Scientist: The target is a Roadblock/LAMTOR2 domain-containing protein from Saprolegniaceae.

Target sequence: MDIVGRCFCCATRRRTERRRRLLVATLDRVADVYPGTSYLCLLDDAGEIIAQTTGHGHAASMNPDELATVITTLRRSVALFASTLNHNETQAVHIKGENHIFSCYGLETHVLAFYSVMASVDVEAFDCSRADKRLDDVCRELQRIATTTAI

Starting minibinder: MKKKIKKKAKKLVKVVEEILKIIGLIPILEGKIRVKKKKINRNTYKFSFESENSKYFIIVKFKDETKIERIEIIAE

All structures and outcomes here are computed, not measured by experiment.

What happens in the first mutant, with the binder edits L25D and R70T?

Colleague: Predicted binding is improved, and this becomes the parent sequence. In a binder loop, L25 rests against target H100, whereas D25 only grazes target E98. On the binder's fourth strand, T70 keeps the contact with target H94 but gives up arginine's reach to C128 and S129 and its salt bridge to D132. Threonine suits β-strands, which may help, but neither edit can be credited alone.

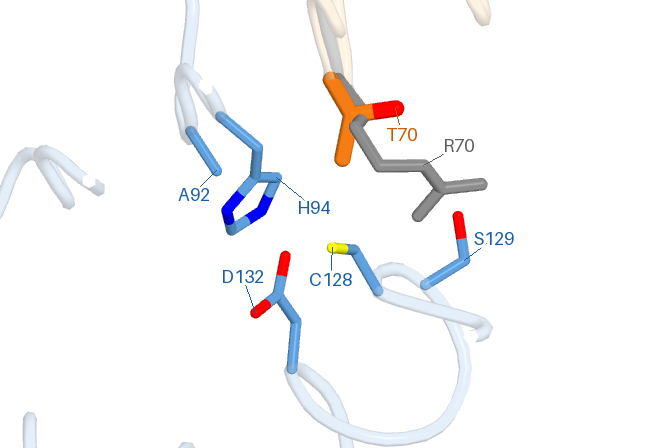
R70T near target H94, C128, S129 and D132, with the old side chain gray, the new one orange and target residues blue. Dashes in these pictures mark polar contacts in a single prediction; the description keeps to bonds found in a majority of the models.

Scientist: What about V16Y, I68L, T70N and I74K together?

Colleague: Predicted binding is greatly reduced, and no reliable complex emerges. In the parent sequence, helix residue V16 touches target I95, while strand residues I68, T70 and I74 lie along the target's own strand and the adjoining loop. All the replacements lose β-branching, which could weaken that pairing, though the cause remains uncertain.

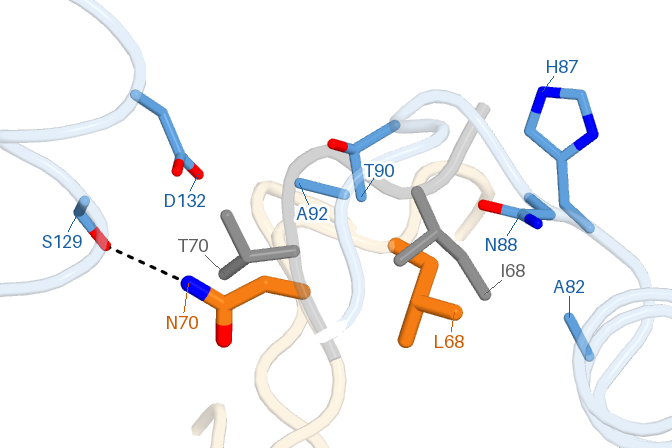
I68L and T70N with target A82, H87, T90 and A92.

Scientist: And I68V by itself?

Colleague: That reduces predicted binding. Valine keeps the backbone hydrogen bonds to target E89 and Q91 and still touches H87 and T90, but it no longer reaches A82. Isoleucine's extra carbon probably fills space against the target helix.

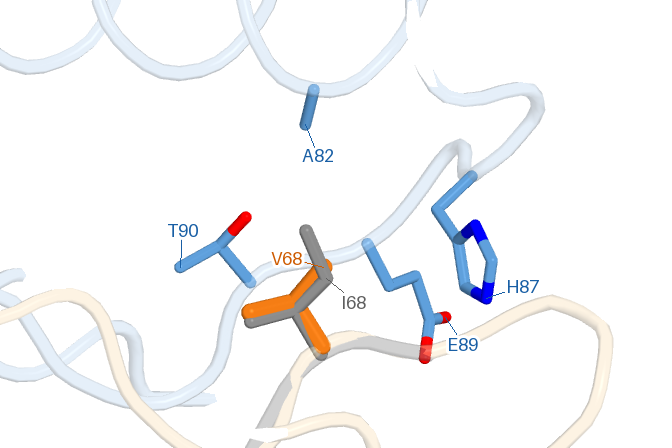
I68V beside target A82, H87, E89 and T90.

Scientist: How does L12F fare, in the binder's helix?

Colleague: Predicted binding is reduced. Leucine sits against target S77, V78 and F81, and phenylalanine adds L74. However, binder K8 and V60 both lose contact with target F81, suggesting that the larger ring disturbs the packing around it.

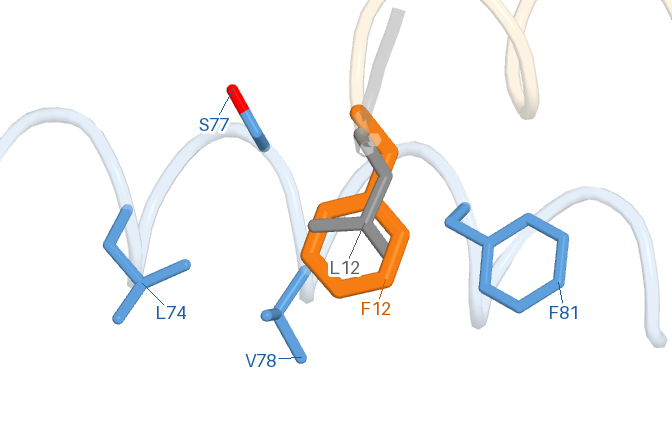
L12F among target L74, S77, V78 and F81.

Scientist: What does the neighboring edit K11L do?

Colleague: It leaves predicted binding essentially unchanged, so it is not kept. Lysine and leucine both merely brush target S77, and a hydrophobic side chain presumably has little to bury there.

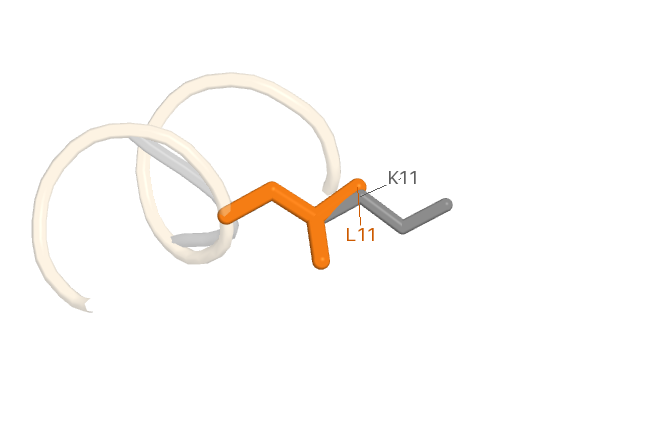
K11L, with no target residue close enough to be drawn.

Scientist: What comes of F62Y with E65D?

Colleague: The pair reduces predicted binding. On the binder's third strand, F62 lies against target L85 and H87, but tyrosine retains only H87. In the following loop, D65 preserves the backbone hydrogen bond to target H87. The lost hydrophobic contact is the likelier cause, although the edits are not separated.

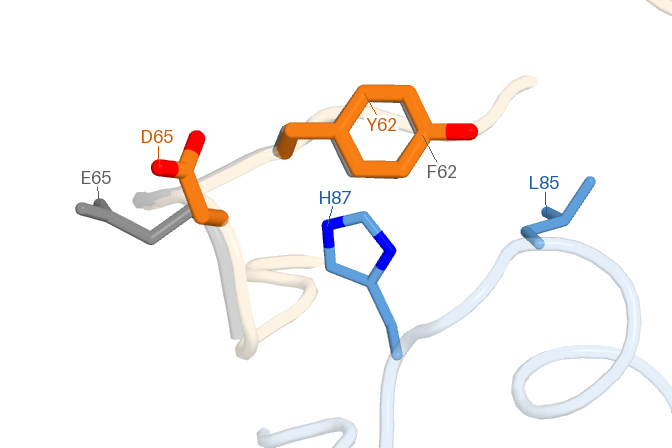
F62Y and E65D near target L85 and H87.

Scientist: How about I23F, at the end of the binder's helix?

Colleague: Predicted binding improves, making this the new parent sequence. Isoleucine touches target H100 and Y115, with a backbone hydrogen bond to Y115. Phenylalanine gives up that bond and H100, and settles against target F102 and Y115. An aromatic ring seems a good match for this aromatic patch.

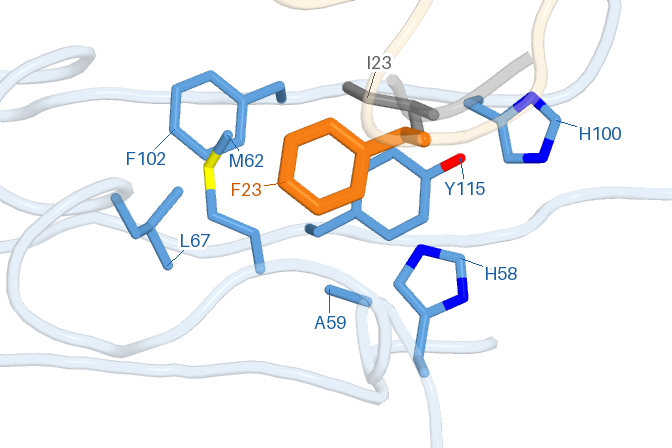
I23F with target M62, H100, F102 and Y115.

Scientist: What if A9R is combined with I68P?

Colleague: Predicted binding is reduced, and the binder sits differently. R9 still touches target F81, as alanine does, but P68 loses isoleucine's side-chain contacts and its backbone bonds to target E89 and Q91. Proline has no amide hydrogen to donate, which plausibly disrupts strand pairing. The start of the binder's helix also loses contacts with target T84 and L85.

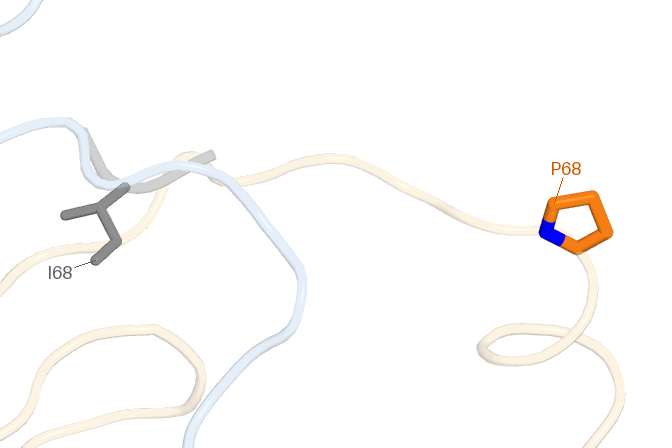
I68P, with the old binder overlaid on the new pose and no target residue near enough to draw.

Scientist: What is the effect of I5D, F23Y, I74S and A75I?

Colleague: Predicted binding stays about the same, and the parent sequence stands. D5 keeps target T84 but loses L85, and Y23 keeps target Y115 but loses F102. At the end of the binder's fourth strand, S74 and I75 only skim target K96, losing the side-chain contact and backbone bond there. The contacts do not explain why these losses cost so little.

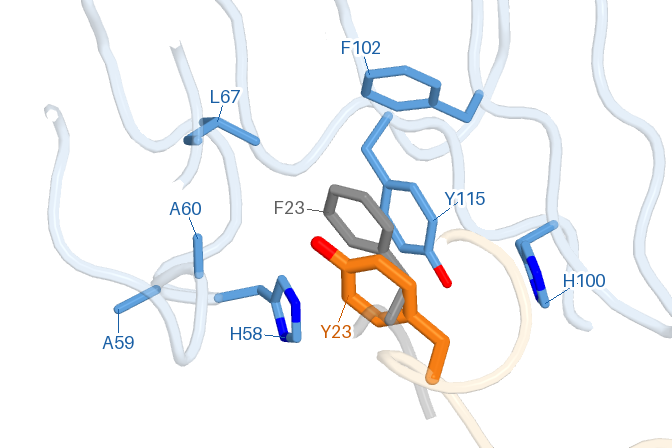
F23Y beside target H100, F102 and Y115.

Scientist: And I5K together with D25L?

Colleague: Here predicted binding is sharply reduced. K5 touches target T84 and L85 just as isoleucine does, and L25 regains target H100, while binder I71 loses target F81. A positive charge beside a hydrophobic surface may be costly, but the reversal at position 25 could also matter.

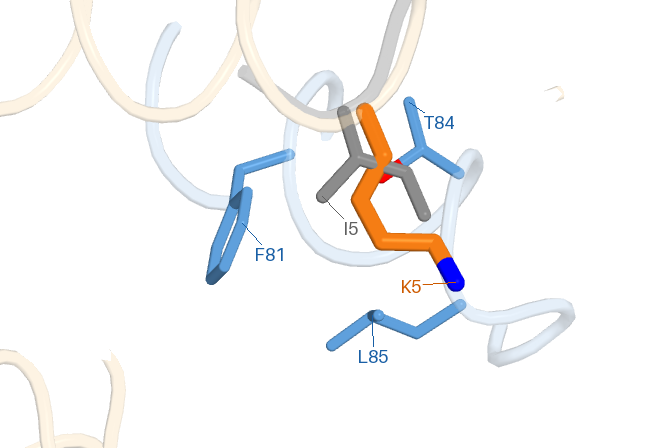
I5K near target F81, T84 and L85.

Scientist: What about D25E and E69K?

Colleague: Predicted binding is effectively unchanged, and neither edit is kept. Neither acid at binder position 25 makes a lasting target contact. Position 69 bonds to target A92 through its backbone before and after, which probably explains why reversing its charge is tolerated.

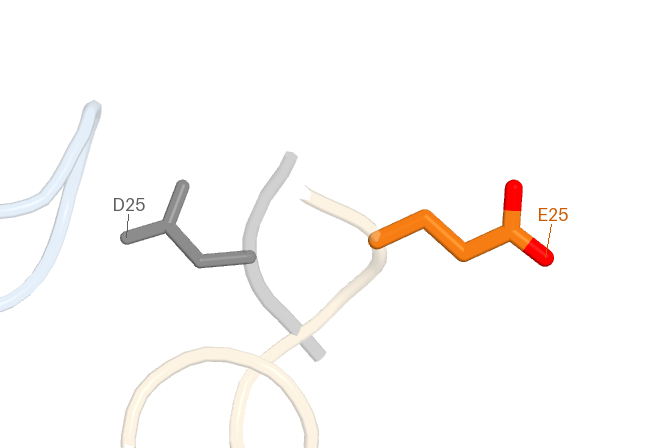
D25E, with the old binder overlaid on the new pose and no target residue within drawing range.

Scientist: How does a mutant with I22M, I26L, I68L and I73E do?

Colleague: Its predicted binding is reduced, with the binder repositioned. M22 trades target M62 for E66, L67 and V70, while loop position 26 stays out of contact. L68 touches target L85 and H87 but loses its backbone bonds, and E73 loses the bonds to target H94 and K96. Weakened pairing at both ends of the strand is a likely explanation.

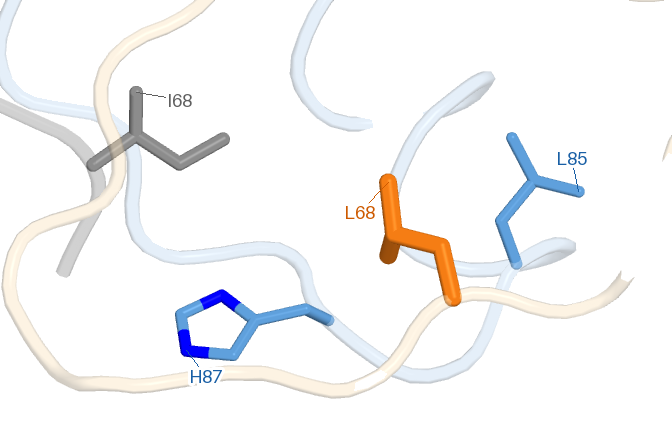
I68L near target L85 and H87, with the old binder overlaid on the new pose.

Scientist: What follows from F23K, F62M, I68L and E76R?

Colleague: A large reduction in predicted binding. R76, at the binder's C-terminus, turns a like-charge encounter with target E124 into a salt bridge, and L68 keeps isoleucine's contacts this time. But K23 exchanges target F102 for H100, and M62 loses target L85. Removing both aromatic rings may outweigh the new charge pair.

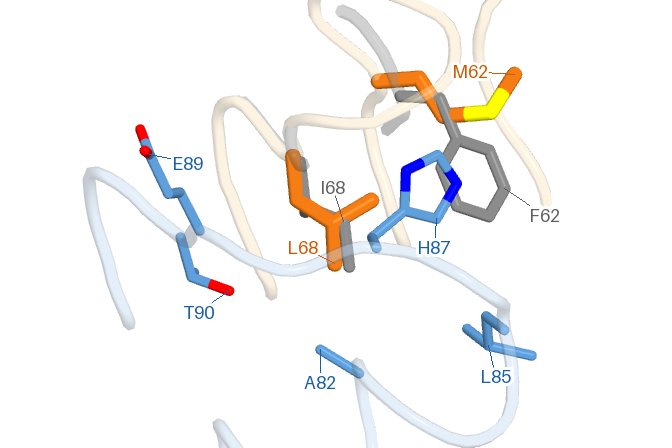
I68L and F62M with target A82, L85, H87 and T90.

Scientist: And F23L, F62M, E65K and A75K?

Colleague: Predicted binding is again greatly reduced. L23 keeps target F102 and Y115 and adds M62 and H100, so more contacts need not mean a better design. K65 and K75 retain their backbone bonds to target H87 and K96. Binder M62 again misses target L85, a possible cause, though the added positive charges could contribute.

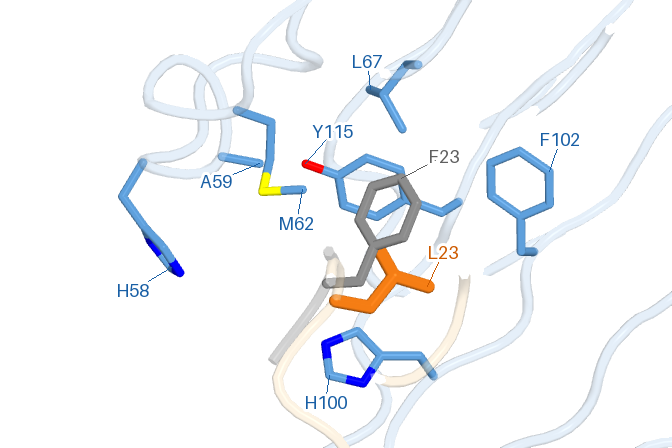
F23L among target M62, H100, F102 and Y115.

Scientist: What happens with I5T, V13I, F23Y and E69Y?

Colleague: Predicted binding is improved, and all these edits enter the parent sequence. T5 gives up target L85 but touches F81 and hydrogen-bonds to T84. Y23 lies against target H100 and Y115 instead of F102 and Y115. Y69 adds a backbone bond with target Q91 to the one with A92, and helix position 13 stays clear of the target. The new hydrogen bonds may help, but no edit is isolated, and F23Y also appears in an earlier neutral mutant.

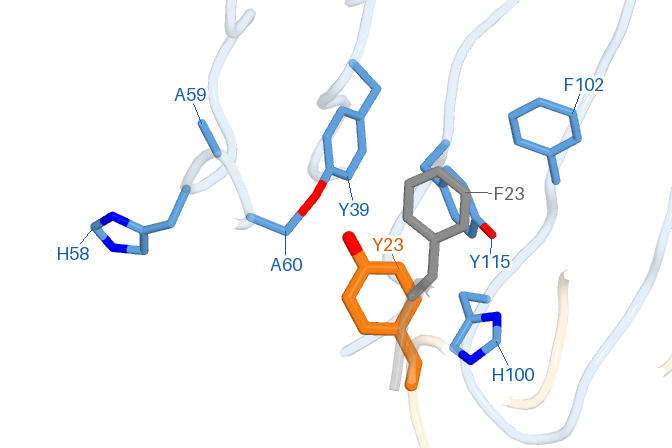
F23Y with target Y39, H100, F102 and Y115.

Scientist: How about T5V, L12K, F62M and I68P?

Colleague: Predicted binding is heavily reduced, and the complex cannot be modelled with confidence. From chemistry alone, V5 lacks the hydroxyl that bonds to target T84, and K12 brings a charge to the site by target V78 and F81. M62 removes the ring beside target L85, and P68 hinders strand pairing. Any of these could be responsible.

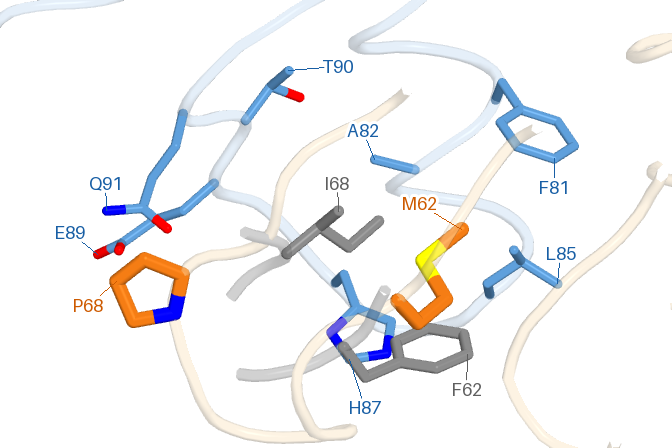
F62M and I68P near target L85, H87, E89 and Q91.

Scientist: What does A75G do alone?

Colleague: It greatly reduces predicted binding. The backbone bond to target K96 disappears, and distant binder residues lose contacts with target F81, L85 and H87. The earlier mutant containing A75I loses that same bond with no net cost, so glycine's flexibility, loosening the strand, may matter more than the bond itself.

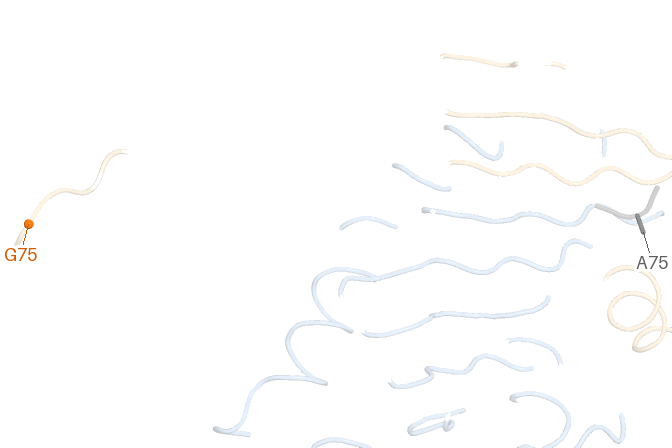
A75G, with the old binder overlaid on the new pose and no target residue close enough to show.

Scientist: What about K4L, K61E, F62E and T70E?

Colleague: Predicted binding is strongly reduced, and the binder adopts another placement. L4 leaves target T84 and E70 leaves target H94. E61 now makes the backbone bonds to target Q91 and A92, close to the like-charged D132, while E62 swaps target L85 and H87 for hydrogen bonds to N86 and N88. The binder's third strand apparently takes over part of the pairing, a poor substitute for the original arrangement.

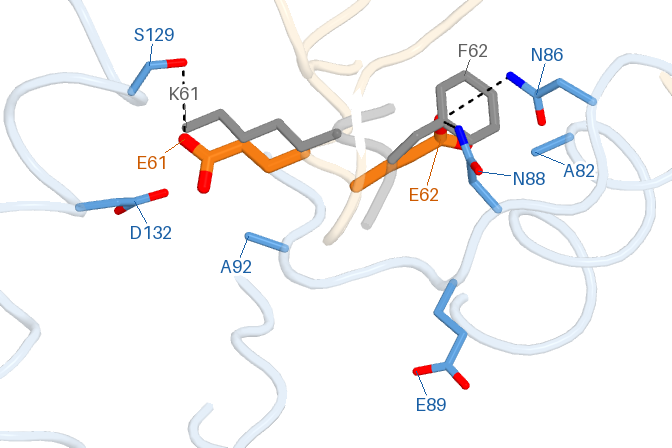
K61E and F62E near target N86, N88, A92 and D132, with the old binder overlaid on the new pose.

Scientist: And T66L with I68L?

Colleague: These reduce predicted binding by a wide margin. Loop residue 66 loses its backbone bond to target N88, position 68 loses its hold on the target, and binder D64 and E65 no longer bond to target H87. The loop leading into the fourth strand seems to peel away, though either edit might be the trigger.

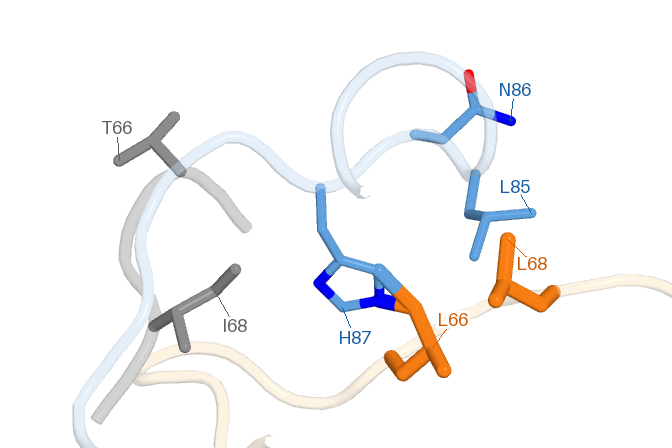
I68L and T66L near target L85, N86 and H87, with the old binder overlaid on the new pose.

Scientist: Which design is best overall?

Colleague: The one carrying I5T, V13I, I23Y, L25D, E69Y and R70T relative to the start. Its predicted binding is greatly improved, and its interface is modelled with confidence.

Final sequence: MKKKTKKKAKKLIKVVEEILKIYGDIPILEGKIRVKKKKINRNTYKFSFESENSKYFIIVKFKDETKIYTIEIIAE

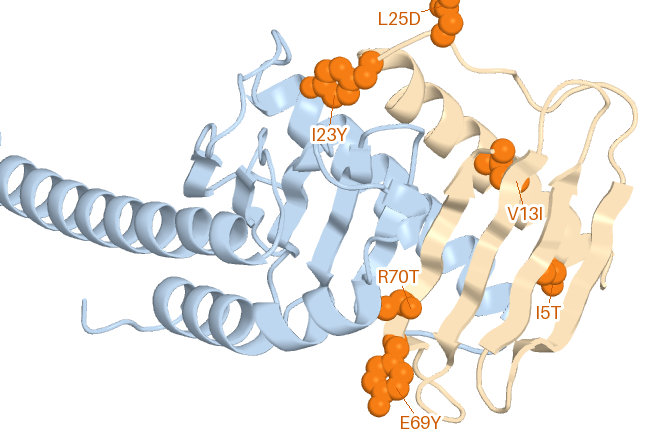
The final complex, with the target pale blue, the binder pale orange and side chains that differ from the start shown as orange spheres.

Scientist: So what does this target want from a binder?

Colleague: The predictions favor a binder strand, positions 68 to 75, paired backbone to backbone with target E89 through K96. Isoleucine suits position 68, where it reaches target A82. Position 69 accepts varied side chains, and threonine serves at 70 without a salt bridge.

They also favor hydrophobic cover for the target helix. Binder A9, L12, F47, I58, V60 and I71 surround target F81, and V15 and I19 meet target L74. Leucine fits position 12 better than phenylalanine, while phenylalanine at 62 covers target L85 and H87. An aromatic ring at 23 suits the patch around target Y115, and threonine at 5 offers a hydrogen bond to target T84.

The predictions disfavor glycine at 75 and shortening I68. Every mutant that replaces F62, or puts leucine or proline at 68, also has reduced predicted binding, although each carries other edits. Above all, avoid changes that gain a contact or charge pair at the expense of the strand pairing or the packing around target F81 and L85.